Substitutions in a minibinder against a HigA family antidote protein

The surface that the binder covers on this target, a HigA family addiction module antidote protein from Paracoccaceae, is formed by two helices and the loops leading into them. One helix is rich in glutamates, while the other displays mostly nonpolar side chains and an arginine. Every structure and every effect on binding described here comes from computational prediction, not from measurement.

Target sequence: MLQTLNSPTITEALDPVHPGEVLAEEFLAPKGLSAAALARHIGVPANRVSEIVAGRRAITGDTALRLAAAFGTSAEFWMGLQMRWELAVAARRGVGEVGPL

Starting binder, 91 residues: MEELAEKLKEYLEKNPDVPENFRGDIKLFISMLSRHSKSKSSKYFKRFLISVFEVIMRQLKEYAEKNGNPESLEIIDELREAFKELLKESQ

Modelled complex:
Amino acid sequence: MLQTLNSPTITEALDPVHPGEVLAEEFLAPKGLSAAALARHIGVPANRVSEIVAGRRAITGDTALRLAAAFGTSAEFWMGLQMRWELAVAARRGVGEVGPL
Amino acid sequence: MEELAEKLKEYLEKNPDVPENFRGDIKLFISMLSRHSKSKSSKYFKRFLISVFEVIMRQLKEYAEKNGNPESLEIIDELREAFKELLKESQ
Repeated sequence: MLQTLNSPTITEALDPVHPGEVLAEEFLAPKGLSAAALARHIGVPANRVSEIVAGRRAITGDTALRLAAAFGTSAEFWMGLQMRWELAVAARRGVGEVGPL
Repeated sequence: MEELAEKLKEYLEKNPDVPENFRGDIKLFISMLSRHSKSKSSKYFKRFLISVFEVIMRQLKEYAEKNGNPESLEIIDELREAFKELLKESQ
């Protein structure tokens, strides 16, 4: 089990939330809606939503637009969550020394 | 938590011209605050709130910068302070 660093900024970066968790816990669960039912509603393959919920698949722009239409959010909401996840994961792994040009 | 939700509701009332989808994002966050405060939720609650809050603050900043309204940037500071107080209450 990994230990988090003891800093407010790093605490947020060390425990990122995959947007699929937000989709599952804050959208699907409150409505009693399955991943398969959502996939049918937004017109995507069933495994796309289930893999996003499992944290195995990124939300793309296409999916973000479909989720925004379904739930009354912005597409930027979903892409913002995805961006934060990807940056947090990449920062944990590190990118080596890259100086400015 | 009630303070942050009230400030966000006030923002929505005072800014009817923001895009409807952005209003939807803010309303979602208010709903999250209400639902999770009742459950006395775990570290996952804080992680969810932080991620969603930061997404909303980024959009609010971009909206304020597009309109050139420095008073809108002040509301960001107020909202961040209220969010900090909420996180202290959850520790």

The binder lays its helices 2 and 3 across the target's acidic Glu21, Glu25 and Glu26 and its nonpolar Val17, Phe27, Phe77 and Leu81. Substitutions are always in the binder. Each trial is compared with the template, the best design so far, which is initially the starting binder.

Trial 1, Leu28Met + Arg35Ser + Phe48Trp + Val55Ile, is strongly disfavored by the calculation. On helix 2, Met28 keeps leucine's contacts with target Phe27 and Phe77, but the short, neutral Ser35 gives up the salt bridge to target Glu26. On helix 3, Trp48 rests on target Val22 and Glu26, leaving Val17, Glu21 and Glu25, while Ile55 extends to target Arg84. The lost charge pair and the bulky indole are both plausible causes.

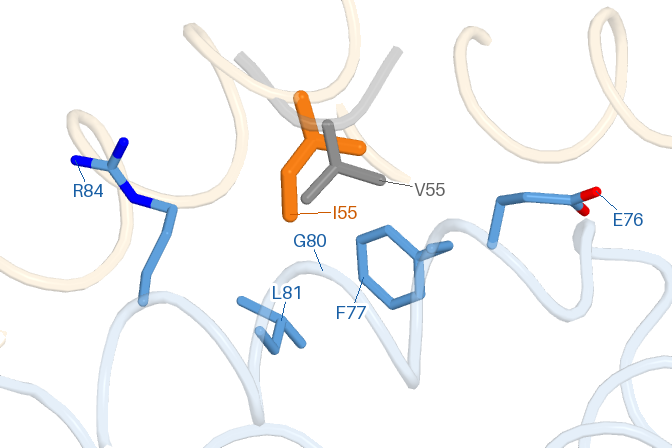
Val55Ile beside target Phe77, Gly80, Leu81 and Arg84, with the old side chain in gray, the new one in orange and target residues in blue. The close-ups each come from a single predicted structure, whose polar contacts are dashed; the text follows the consensus of the predictions, so the two can differ.

In trial 2, Asn21Ile + Arg47Lys + Ile50Thr + Gln59Leu is predicted to diminish binding. Binder Arg47 hydrogen-bonds to the backbone of target Asp15 and Pro16 and pairs with Glu21, whereas lysine merely lies against Asp15. Ile21 loses target Thr73, Thr50 loses target Glu12, and Leu59 trades a hydrogen bond to target Ser74 for packing on Glu76. The cost cannot be assigned to any one change.

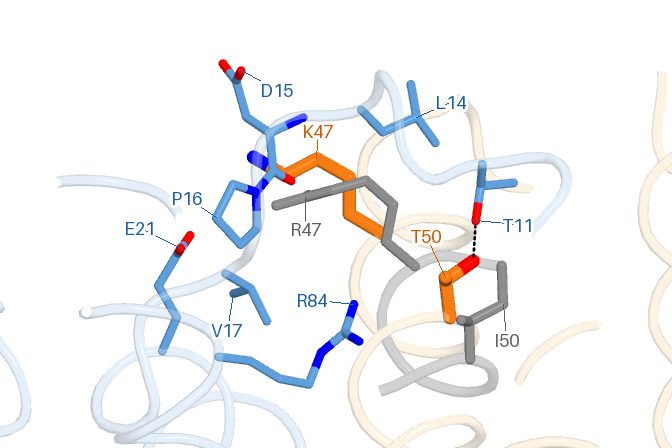
Arg47Lys and Ile50Thr with target Asp15, Pro16, Val17, Glu21 and Arg84.

Trial 3, Leu28Phe + Arg35Lys + Phe48Ile + Glu54Asp, leaves predicted binding essentially unchanged, and the template stays. Phe28 adds target Glu26 to leucine's contacts, Lys35 preserves the salt bridge to that glutamate, and Asp54 forms one with target Arg84. Ile48, however, only grazes the surface that phenylalanine covered. Gains and losses may be cancelling.

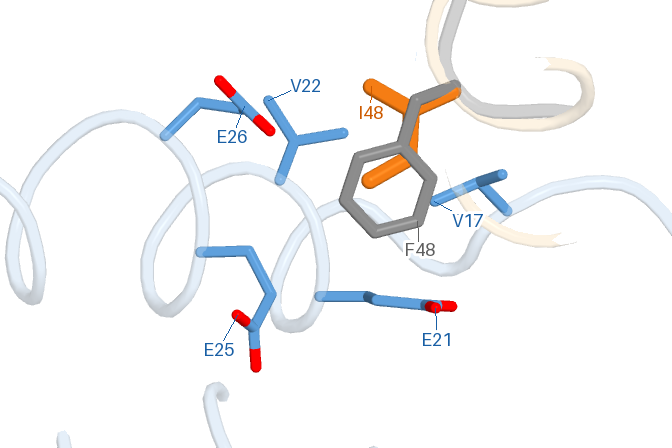
Phe48Ile facing target Val17, Glu21, Val22, Glu25 and Glu26.

With Leu28Tyr + Glu54Trp + Arg58Tyr + Gln59Ser, trial 4 gives a poorer predicted binder. The binder shifts on the target, and Tyr28 leaves target Phe77 for Phe71 and Thr73, hydrogen-bonding to the Phe71 backbone. Trp54 lies on target Met83 and Arg84, but Tyr58 and Ser59 lose their predecessors' hold on target Met83 and Ser74. Tyrosine's hydroxyl may draw the ring toward a polar partner and away from the aromatic patch.

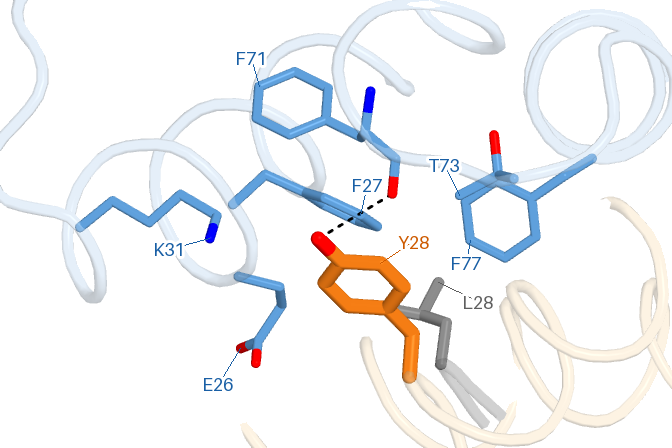
Leu28Tyr among target Phe27, Phe71, Thr73 and Phe77.

Trial 5 makes Arg47Lys alone, and the variant is predicted to bind more weakly. Lys47 touches target Asp15 and Val17 but makes neither the backbone hydrogen bonds nor the salt bridge to Glu21, although binder Tyr44 now reaches that glutamate. Positive charge alone appears insufficient here. Lysine's compact amine may be a poor stand-in for the broad, flat guanidinium group along the target's loop.

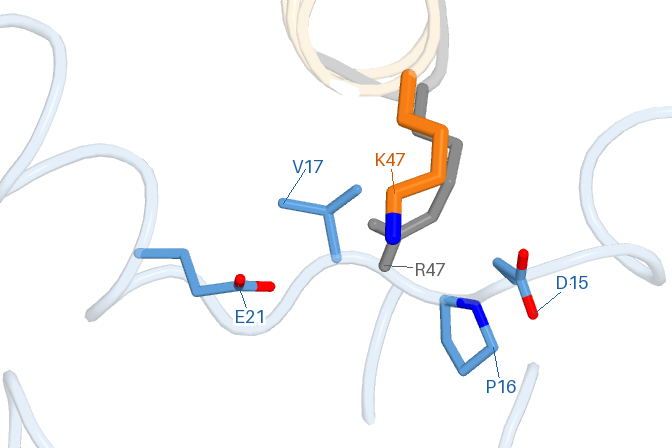
Arg47Lys beside target Asp15, Pro16, Val17 and Glu21.

Arg35Trp, in trial 6, is disfavored by the calculation. Tryptophan hardly reaches target Glu26, so the salt bridge disappears, and binder Asp25 also loses its packing on target Ser74. This single substitution suggests that position 35 benefits from a long, positive side chain, consistent with lysine keeping the bridge in trial 3.

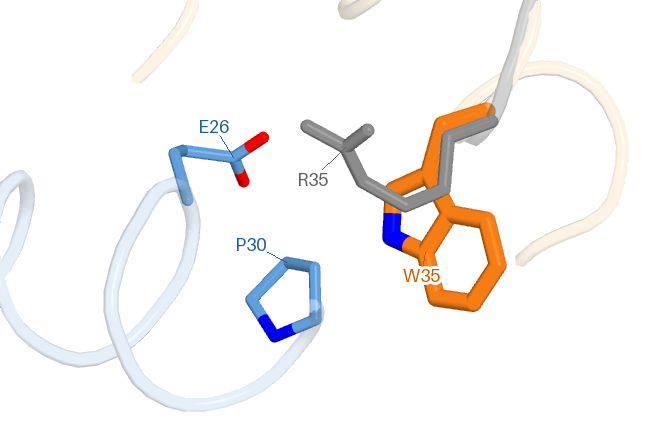
Arg35Trp near target Glu26 and Pro30.

Trial 7 combines Gly24Asp + Asp25Gly + Arg58Leu + Gln59Phe and is predicted to diminish binding sharply. Binder Asp25 hydrogen-bonds to both the backbone and side chain of target Ser74 and packs on Thr73 and Phe77. Glycine keeps none of this, and the neighboring Asp24 only brushes target Gly72. Leu58 largely loses target Met83, while Phe59 rests on target Glu76. The binder moves, with its Tyr44 replacing Phe48 on target Val17, Glu21 and Glu25. Loss of the aspartate anchor is a likely contributor, though it is not isolated.

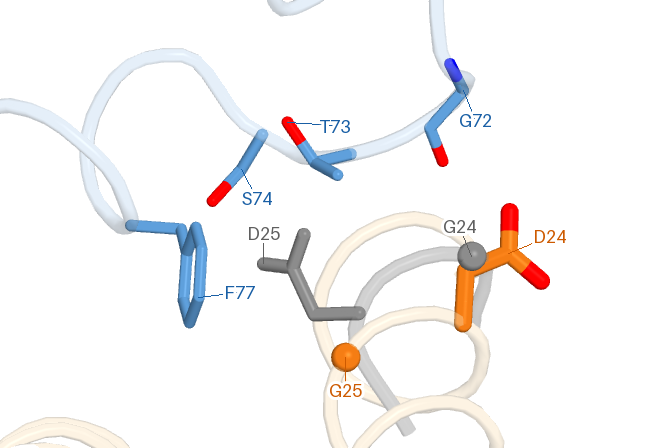
Asp25Gly and Gly24Asp with target Gly72, Thr73, Ser74 and Phe77.

In trial 8, His36Tyr + Arg47Gln + Phe48Ser + Glu54Lys yields a much poorer predicted binder. Tyr36 loses histidine's hydrogen bond to target Glu26. Gln47 still bonds to the backbone of target Asp15 but has no charge to offer Glu21, and Ser48 is too small to cover the surface around target Val17. Lys54 brings a positive charge close to target Arg84, which is probably repulsive. The binder is displaced, and its Arg58 leaves target Met83.

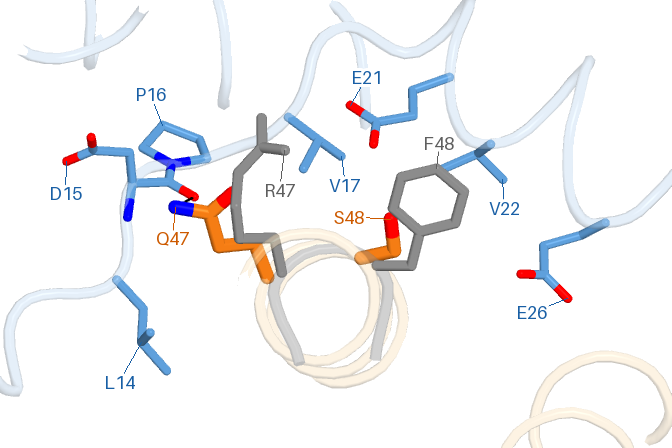
Arg47Gln and Phe48Ser with target Leu14, Asp15, Val17, Glu21 and Val22.

The trial 9 variant, Asn21Ser + Ile26Val + Glu54Leu + Lys88Arg, is predicted to bind more weakly. Ser21 leaves target Thr73 but makes a backbone-to-backbone hydrogen bond with Ser74, and binder positions 26 and 88 stay away from the target. Leu54 still packs on target Arg84, now without a complementary charge. That may matter, but binder Arg47 also gains a salt bridge to target Asp15, and the contacts offer no clear explanation.

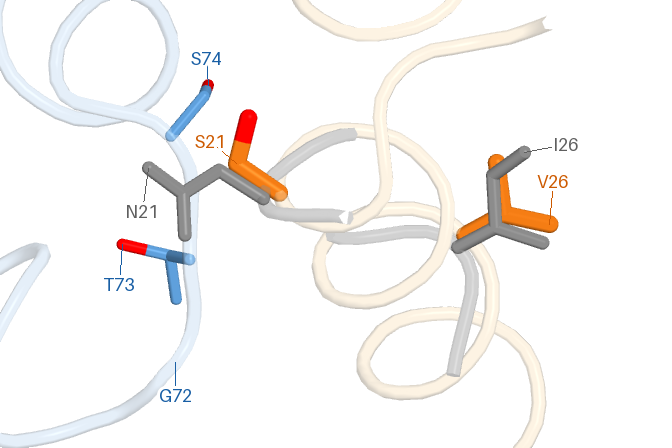
Asn21Ser and Ile26Val, shown with target Gly72, Thr73 and Ser74.

Trial 10, Arg47Gln + Phe48Tyr + Val52Leu + Val55Ala, is heavily disfavored by the calculation. The binder cannot be placed reliably, so its new contacts are unknown. In the template, these helix 3 residues run from target Val17 and Glu21 to Phe77, Gly80 and Leu81. Removing a charge while resizing the other side chains may disturb too much of this face at once.

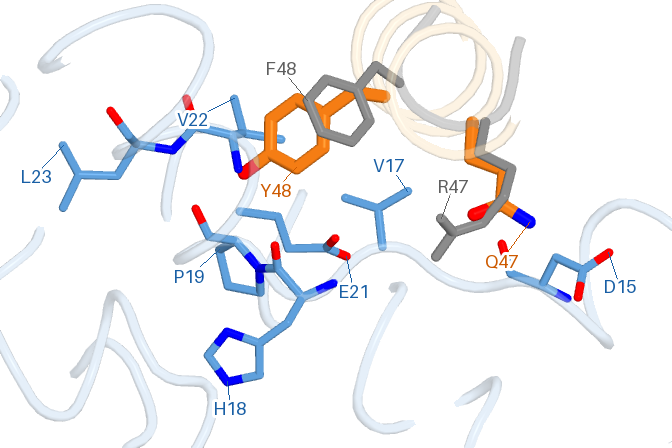
Phe48Tyr and Arg47Gln, with the variant laid onto the earlier design's pose, near target Asp15, Val17, Glu21 and Val22.

Trial 11 makes Leu28Phe alone, which is predicted to boost binding. The ring retains leucine's packing on target Phe27 and Phe77 and extends to Glu26. Binder Arg35 gains a hydrogen bond to the backbone of target Glu26, and binder Tyr44 packs on target Glu25. A larger, wholly nonpolar ring probably fills this aromatic patch better, without the hydroxyl that found another partner in trial 4. The result also suggests that the other substitutions in trial 3 masked a gain. This variant becomes the template.

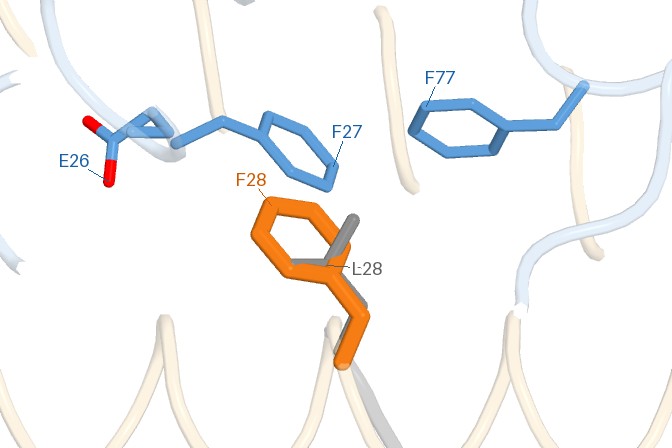
Leu28Phe against target Glu26, Phe27 and Phe77.

Trial 12, Asn21Ser + Tyr44Lys + Phe48His + Gln59Ile, produces a better predicted binder. Lys44 replaces tyrosine's hydrogen bond to target Glu25 with a salt bridge. His48 covers the same target residues as phenylalanine and adds hydrogen bonds to Glu21 and Glu26, as suits a polar ring among carboxylates. Ile59 exchanges the hydrogen bond to target Ser74 for packing on Glu76 and Phe77, while Ser21 touches Ser74 without the template's backbone hydrogen bond. Binder Phe22, Val55 and Ile56 gain contact with target Glu76, Arg84 and Phe77, respectively. No single substitution can claim the improvement, and all four pass into the new template.

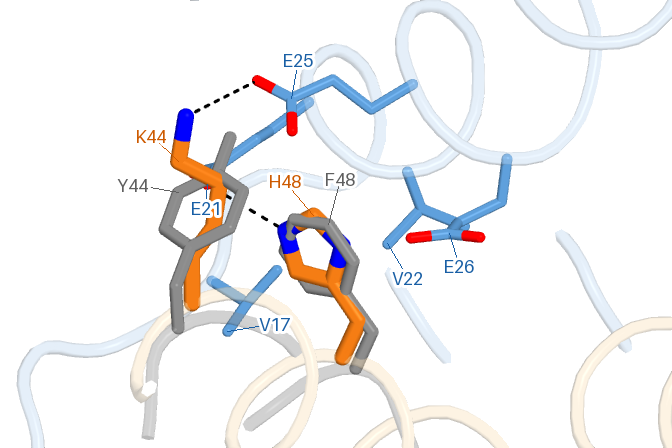
Phe48His and Tyr44Lys facing target Val17, Glu21, Glu25 and Glu26.

Arg58Phe, in trial 13, makes no appreciable difference to predicted binding and is not kept. Arginine packs on target Met83, whereas phenylalanine finds no lasting partner. Binder Ser21 meanwhile makes a backbone hydrogen bond with target Ser74. The Met83 contact, at the edge of the interface, seems to contribute little.

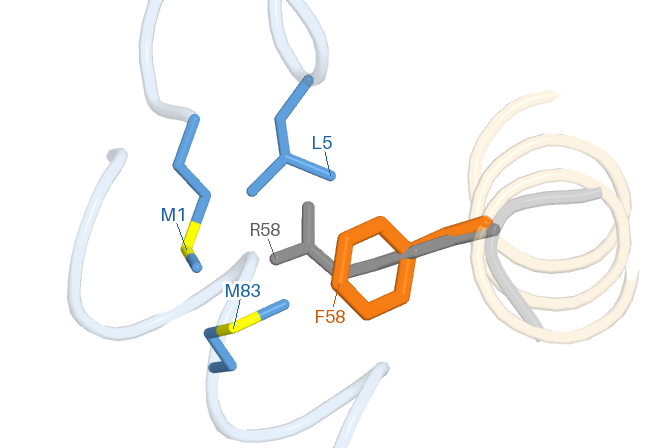
Arg58Phe with target Met1, Leu5 and Met83.

Trial 14 is the reversion Ser21Asn, which the calculation rates about level with the template. Asn21 packs on target Ser74 and restores the backbone hydrogen bond, while binder His48 loses its packing on target Glu26. Either small polar residue appears to serve, so the gain in trial 12 probably comes from the other three substitutions. Ser21 stays.

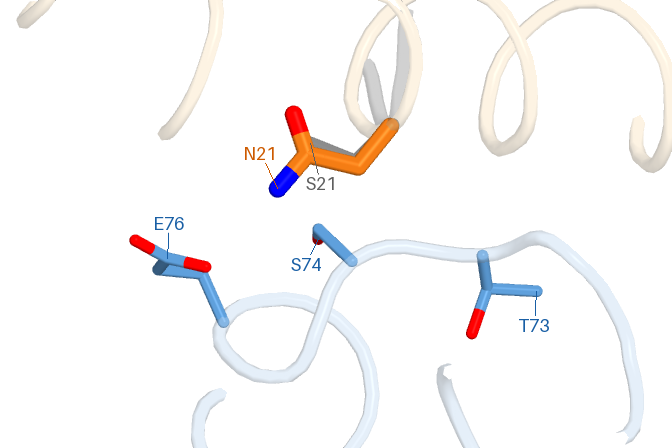
Ser21Asn beside target Thr73, Ser74 and Glu76.

In trial 15, Arg47Tyr is predicted to bind about as tightly as the template, which is retained. Tyrosine lies on target Leu14 and Asp15, without arginine's backbone hydrogen bonds or its salt bridge to Glu21. Binder His48 and Ser51 also lose packing on target Glu26 and Val17, respectively. The contacts do not explain why tyrosine is tolerated when lysine was not. A flat group may suit the loop, or the template's Lys44 and His48 may now lessen the need for arginine.

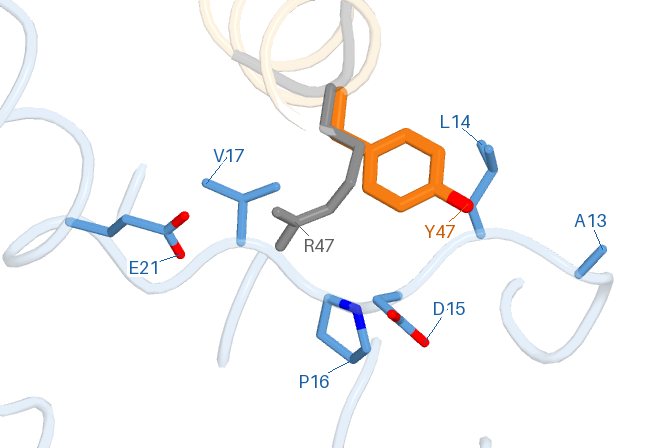
Arg47Tyr along target Leu14, Asp15, Pro16, Val17 and Glu21.

Trial 16, Phe22Met + Ser51Gly + Val55Arg + Phe83Lys, is predicted to bind far more weakly. Met22 loses target Ser74 and Glu76, and Gly51 loses target Val17. Arg55 hydrogen-bonds to the backbone of target Glu76 but no longer packs on Phe77 or Arg84, putting a long, charged chain where valine fitted a largely nonpolar surface. Binder Glu54 gains a salt bridge to target Arg84, while Arg47 loses its own to target Glu21. Binder position 83, on helix 4, never contacts the target, though a lysine there could unsettle the fold.

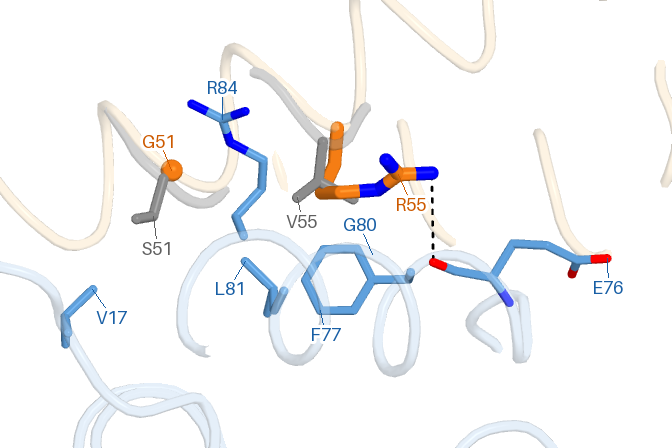
Val55Arg and Ser51Gly with target Val17, Glu76, Phe77, Gly80, Leu81 and Arg84.

Ser21Thr + Met32Tyr + Ile56Lys + Arg80His, in trial 17, is strongly disfavored by the calculation. Thr21 only skims target Ser74, Tyr32 keeps methionine's contact with target Glu26, and His80 remains outside the interface. Lys56 abandons isoleucine's packing on target Phe77. The binder shifts, taking its Phe22 off target Ser74 and Glu76 and its Lys44 off target Glu25. A charge beside the nonpolar center is a plausible cause, though not a demonstrated one.

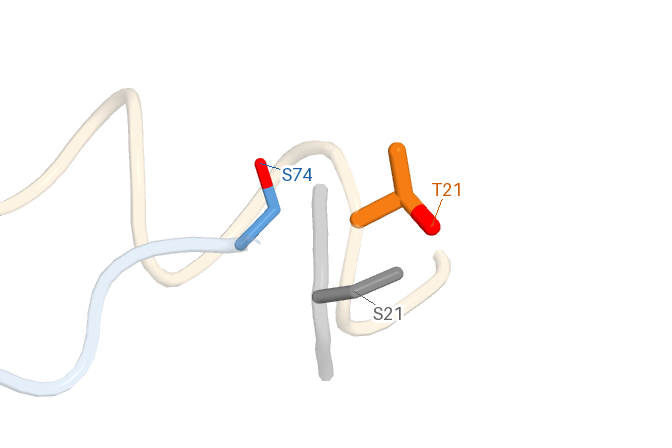
Ser21Thr near target Ser74, with the old binder laid onto the new pose.

The best design overall is that of trial 12, carrying Asn21Ser + Leu28Phe + Tyr44Lys + Phe48His + Gln59Ile. It is a much better predicted binder than the start, and its interface is modelled with confidence.

Final binder: MEELAEKLKEYLEKNPDVPESFRGDIKFFISMLSRHSKSKSSKKFKRHLISVFEVIMRILKEYAEKNGNPESLEIIDELREAFKELLKESQ

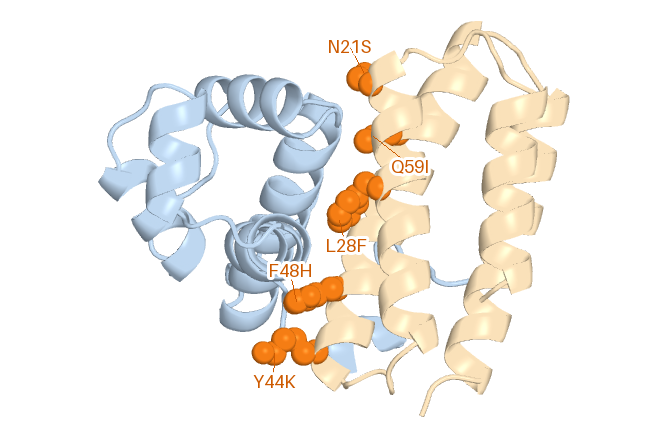
The whole final complex, with the target in pale blue, the binder in pale orange and side chains that differ from the start as orange spheres.

For this target, the predictions favor a nonpolar center around target Phe77, supplied by binder Phe28, Val52, Val55, Ile56 and Ile59. Beside it they favor positive or hydrogen-bonding side chains facing the target's glutamates: Arg35 for Glu26, Lys44 for Glu25, Arg47 for Glu21 and the nearby loop backbone, and His48 between Glu21 and Glu26. Binder Asp25 appears to anchor the interface at target Ser74, and an acidic residue at binder position 54 suits target Arg84. Single substitutions support Phe28 and Arg35 most directly, and show latitude for serine or asparagine at 21, arginine or phenylalanine at 58, and arginine or tyrosine at 47. The predictions argue against lysine at 47 and tryptophan at 35. On the weaker evidence of combined substitutions, they also disfavor removing Asp25, putting a small side chain at 48, and placing positive charge at 54, 55 or 56.